Mutating a minibinder against a horseshoe crab aggregation factor

The target was hemagglutinin/amebocyte aggregation factor from Limulus polyphemus.

Target sequence: WVNDWDGALNFQCQLKDSIKTISSIHSNHHEDRRWNFGCERTLRDPSCYFTNYVNDWDKLLHFTCKSGEAIAGFNSYHDNRREDRRWKIYCCKDKNKCTDYRTCAWTGYVNSWDGDLHYTVPKDYVLTGVISEHDNHREDRRWKFQHCRLKNC

Starting binder sequence: NKEEFRKTFAKFVEELMKELKEFNEEAEEYFAHLERTFEAVIEAAKDEEAIKEFLEQQREHFEDFKREQEENQ

Predicted structure:
């Protein structure tokens, strides 16, 4: 796991890799999640950056990297009073690549409330976006992911 | 109310389409992608603020798309 309960999370794939697998477990006691990530070589000549925080406390997280970018990491911190996390996204732009919008798809919710999360990016796709719904009663989030192919442009 | 959010999104899309010089195949693909993204968001959205923030982000992505289309012409 890349974070402790209530601890900061900072994960970046190695250069030229992007996120392949996402795993998470929830603790009712901590009202938080621990995360793990796998990476895959998908990029040839990337330039990468972290966004600013993409969500407010207790609110919908919706974020998509720009055209030709893949998600290659995450940064997050937990606030015990709010029992929630704010997130930054690590986007990598591959030179001479654009998003092939025809191929983009969103998953349904990949986890139940308080349940384990496991997601694998389909073969030949990259992770490009995230949606996360917060529930104040459960003090947890459910997630959807967007995957797309990149094309030469 | 999701029905009202759908009306707001439809109006937003109509405004974006009017800003393009030419509505080509790439524009069709872009707007189909935008519609699929909206459907994923509206399922998770709980209030009007979430929709407003979604549309603001989509305006930024559209400005980049529009600029790329003009640079390639």
């Amino acid at each position: 796991w890349v974070n402790d309960w209530d601890g900061a999370l900072n994960f970046q794939c190695q250069l030229k890799d992007s996120i392949k697998t996402i795993s998470s477990i929830h603790s009712n006691h901590h009202e938080d999640r621990r995360w793990n990530f796998g990476c895959e070589r998908t990029l040839r000549d990337p330039s990468c950056y972290f966004t600013n925080y993409v969500n407010d406390w207790d609110k919908l997280l919706h974020f998509t990297c720009k055209s030709g970018e893949a998600i290659a990491g995450f940064n997050s911190y937990h606030d015990n009073r709010r029992e929630d996390r704010r997130w930054k996204i690590y986007c990598c732009k591959d030179k001479n690549k654009c998003t092939d919008y025809r191929t983009c798809a969103w998953t349904g919710y990949v986890n139940s409330w308080d349940g384990d999360l496991h997601y694998t990016v389909p073969k030949d796709y990259v992770l490009t976006g995230v949606i996360s719904e917060h529930d104040n009663h459960r003090e947890d989030r459910r997630w959807k992911f967007q995957h797309c192919r990149l094309k030469n442009c | 109310n999701k029905e009202e959010f759908r009306k707001t999104f439809a109006k937003f899309v109509e405004e974006l389409m009017k800003e393009l010089k030419e509505f080509n195949e790439e524009a069709e693909e872009y707007f189909a992608h935008l519609e699929r993204t909206f459907e994923a968001v509206i399922e998770a959205a709980k209030d009007e603020e979430a929709i407003k923030e979604f549309l603001e982000q989509q305006r930024e992505h559209f400005e980049d798309f529009k600029r790329e289309q003009e640079e390639n012409q």

Every structure described here, and every gain, loss or tie in binding, was computed rather than measured.

Round 1. For E29A, predicted binding to the target was higher. E29, in the binder's second helix, had formed a salt bridge with target R102. Alanine gave up that bridge but still touched the arginine, and binder A44 gained contact with target E133. The contacts did not make clear why losing a charge pair helped. This variant became the current lead.

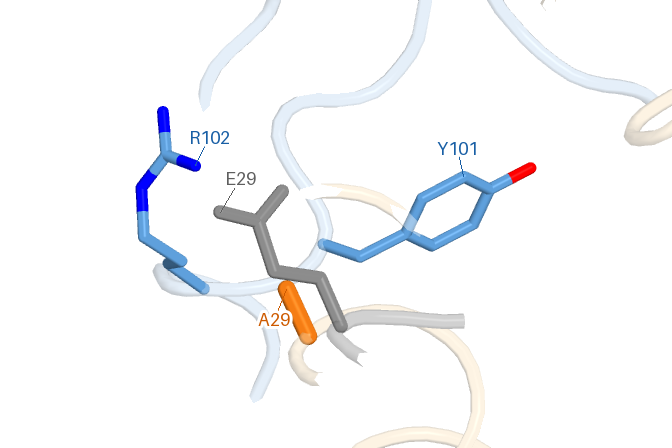
E29A beside target Y101 and R102, with the old side chain in gray, the new one in orange and target residues in blue. These views use one predicted model apiece and draw its polar contacts as dashes; the discussion ignores those that don't recur across predictions.

Round 2. Per the model, A40V probably impaired recognition of the target. A40, in the second helix, had rested against target W106 and made a backbone hydrogen bond to target K144. Valine touched both, as well as target I131, but the hydrogen bond disappeared and binder V41 lost its own contact with I131. The branched side chain may have crowded a close fit, so alanine stayed.

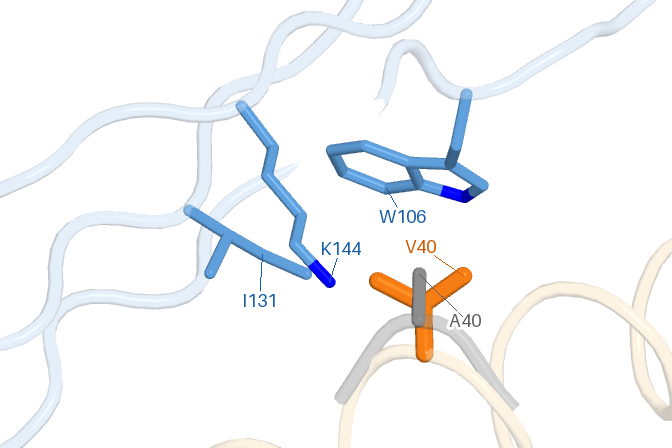
A40V with target W106, I131 and K144.

Round 3. When Q57T was tried, binding to the target dropped, per the model. From the third helix, Q57 had hydrogen bonded to the backbone of target H62 and T64 while lying against F63 between them. Threonine made no lasting contact, probably because it was too short to reach that strand. The current lead kept glutamine.

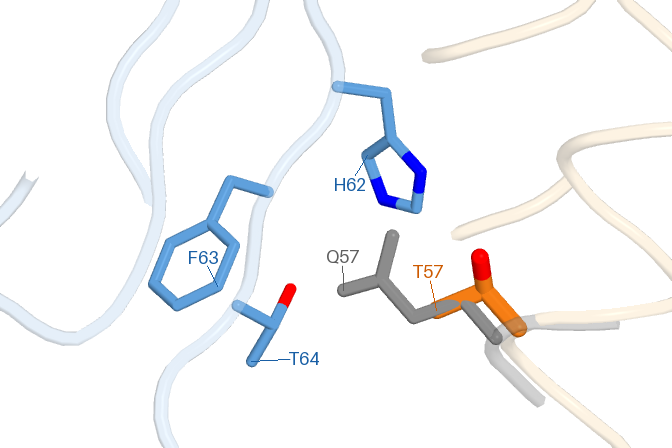
Q57T with target H62, F63 and T64.

Round 4. With A29D in the binder, the complex was expected to be about as stable as before. Like alanine, aspartate touched target R102 without forming a salt bridge. Its tolerance suggested that negative charge alone had not been the problem with the original glutamate. Alanine remained in place.

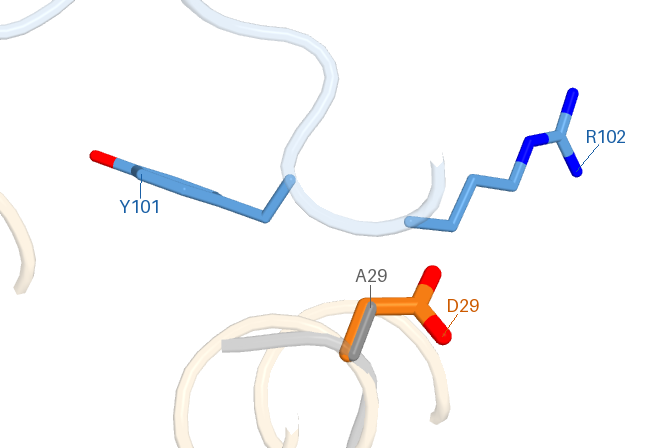
A29D with target Y101 and R102.

Round 5. For F54S, modelled binding to the target was higher. The phenylalanine in the third helix had leaned on target H62, and serine hydrogen bonded to that histidine instead. A small polar partner may have suited H62 better than a bulky ring. The gain came despite the loss of salt bridges from binder K46 and D47 to target E133 and K59, respectively. F54S joined the current lead.

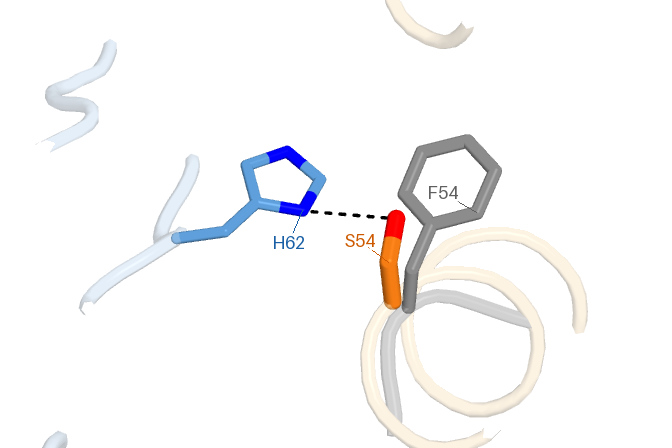
F54S with target H62.

Round 6. Per the model, H33Y probably enhanced recognition of the target slightly. At this second-helix position, histidine and tyrosine both nestled against target Y101 and C104. The larger ring may have covered that patch a little better, though the unchanged contacts did not establish a reason. H33Y was carried forward.

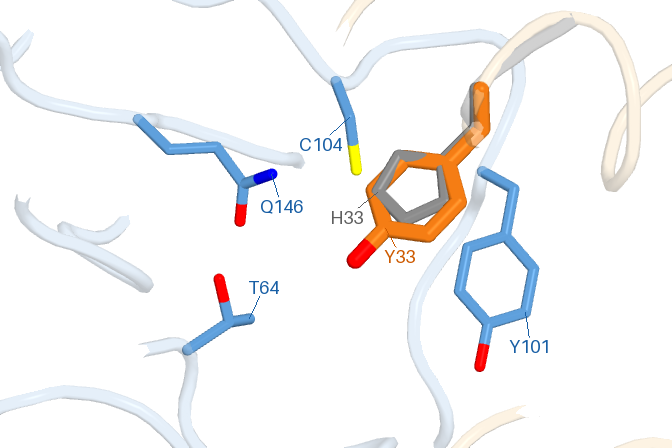
H33Y with target T64, Y101, C104 and Q146.

Round 7. When T37F was tried, predicted binding to the target dropped sharply. T37, in the second helix, had both touched and hydrogen bonded to target W106. Phenylalanine contacted target W106 and T64 but could not keep the bond, and binder V41 came away from target H62 and I131. A rigid ring was probably too bulky here, disturbing the packing one helical turn along. The mutation was discarded.

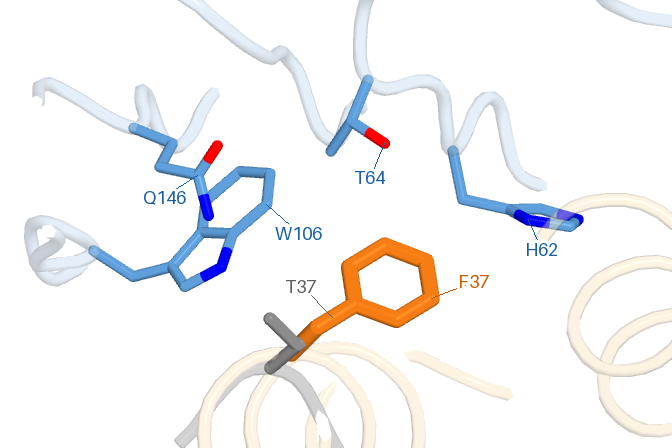
T37F with target H62, T64, W106 and Q146.

Round 8. Assuming the binder acquired T37M, the complex was predicted to be about as stable as before. Methionine also gave up threonine's hydrogen bond, but it settled against target H62 and W106 and left the contacts of binder V41 intact. A flexible chain apparently could fit where the ring could not, with packing making up for the missing bond. Threonine stayed.

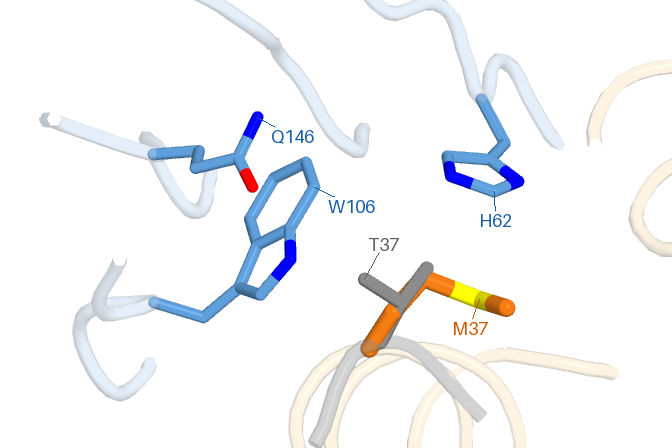
T37M with target H62, W106 and Q146.

Round 9. For Y33M, computed binding to the target was essentially steady. Methionine lay against target Y101 and C104, as tyrosine had, while binder E26 and A29 also came into contact with Y101. Covering this patch seemed to matter more than having an aromatic ring. The current lead retained tyrosine.

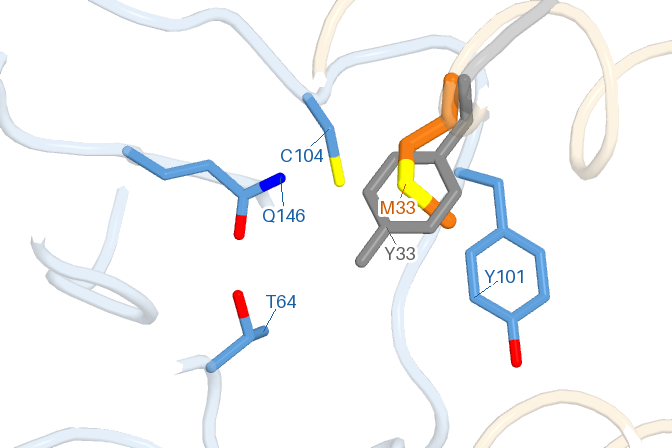
Y33M with target T64, Y101, C104 and Q146.

Round 10. Per the model, K46A probably impaired recognition of the target. K46, in the loop between the binder's second and third helices, had lain along target E133 and hydrogen bonded to the backbone of target H134. Alanine kept neither contact, and binder V41 lost touch with target I131. Since the lysine's salt bridge was already absent from the current lead, its value probably lay in reach and hydrogen bonding. Lysine was kept.

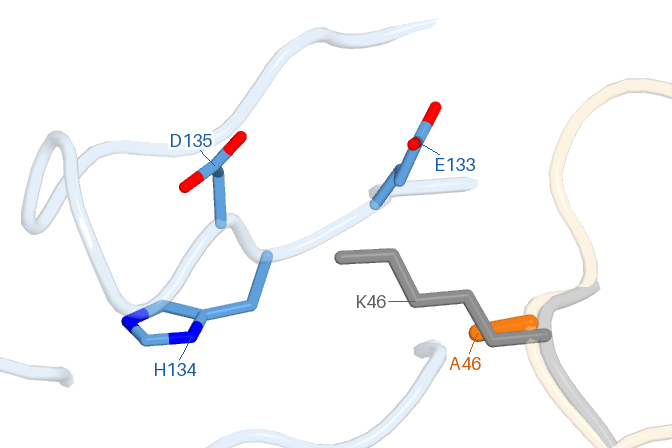
K46A with target E133, H134 and D135.

Round 11. When T37N was tried, binding to the target held roughly steady in the model. Asparagine lost threonine's packing against target W106 but kept the hydrogen bond and added another to target Q146. Elsewhere, binder E43 and K46 lost hydrogen bonds, while binder E49 gained a salt bridge to target K59. These trades apparently balanced out, and the mutation was not adopted.

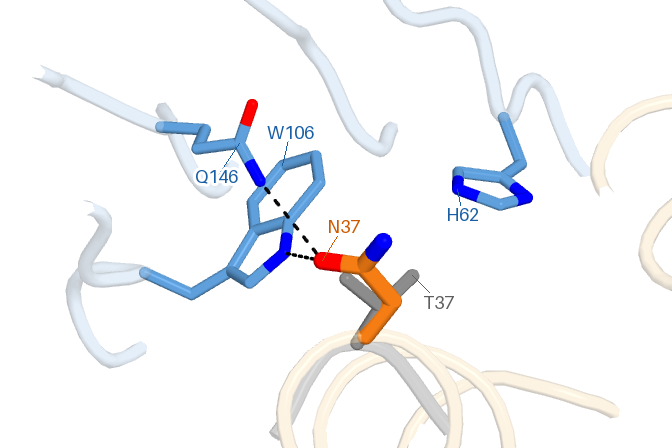
T37N with target H62, W106 and Q146.

Round 12. With H61S in the binder, the complex was expected to be less stable. H61, in the third helix, had hydrogen bonded to the backbone of target T64, whereas serine found no consistent partner. Binder Q57 also lost its bonds to the backbone of target H62 and T64, suggesting that the histidine helped hold this stretch of helix against the target strand. H61 stayed.

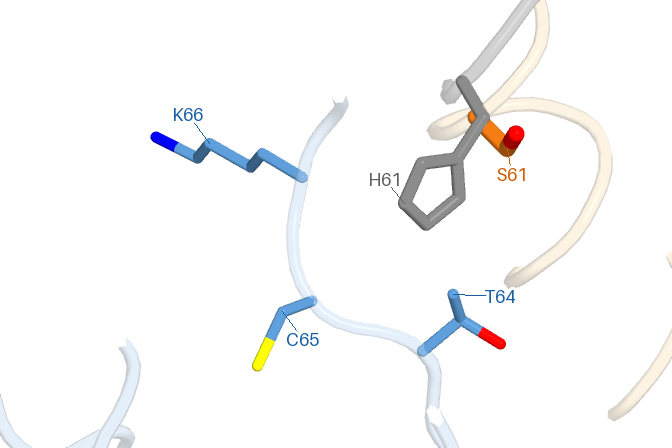
H61S with target T64, C65 and K66.

Round 13. For Q57M, predicted binding to the target was lower. Methionine was long enough to touch target H62 and F63, but it could not reproduce glutamine's hydrogen bonds to the strand's backbone. Together with Q57T, this suggested that the position needed both length and a polar tip. The current lead was unchanged.

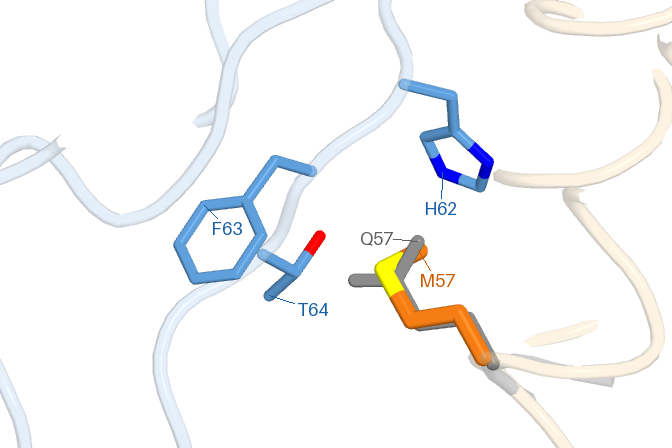
Q57M with target H62, F63 and T64.

Round 14. Per the model, T37S probably impaired recognition of the target slightly. Serine preserved the hydrogen bond to target W106 but no longer packed against it, and binder V41 lost contact with target I131. Unlike asparagine, serine gained no new partner, which may explain why removing threonine's methyl group carried a small cost. Threonine was retained.

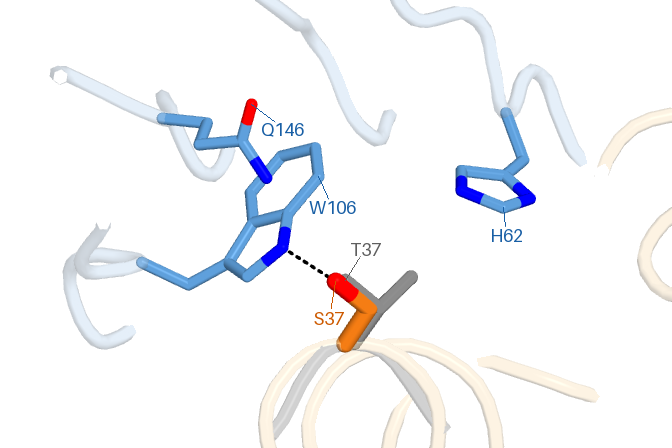
T37S with target H62, W106 and Q146.

The best design overall was E29A+F54S+H33Y. It was predicted to bind far better than the starting design, and its interface was modelled with confidence.

Final binder sequence: NKEEFRKTFAKFVEELMKELKEFNEEAEAYFAYLERTFEAVIEAAKDEEAIKESLEQQREHFEDFKREQEENQ

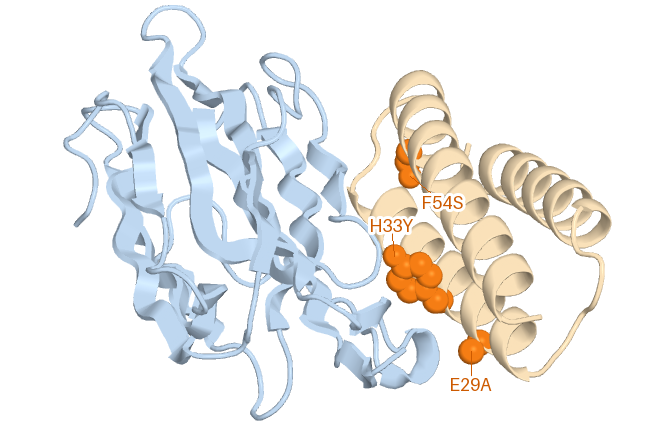
The whole final complex, with the target in pale blue, the binder in pale orange and the side chains changed by E29A+F54S+H33Y as orange spheres.

Against this target, the predictions favored polar side chains long enough to reach the target's backbone. Binder Q57 and H61 did this along the target strand from H62 to T64, and binder K46 did it at target H134. Shortening any of them weakened predicted binding, as did a nonpolar replacement at 57. At binder position 54, a small hydrogen-bonding serine was preferred over phenylalanine.

Along the binder's second helix, the predictions favored a careful match of size. Alanine or aspartate did better than glutamate at 29, and tyrosine or methionine at 33 suited target Y101 and C104. Around target W106, the model favored a small alanine at binder position 40 and threonine at 37, where methionine and asparagine did about as well. The changes to avoid there were phenylalanine at 37 above all, valine at 40 and, more mildly, serine at 37. Each also separated binder V41 from target I131, a hydrophobic contact that looked worth preserving, although V41 itself was never mutated.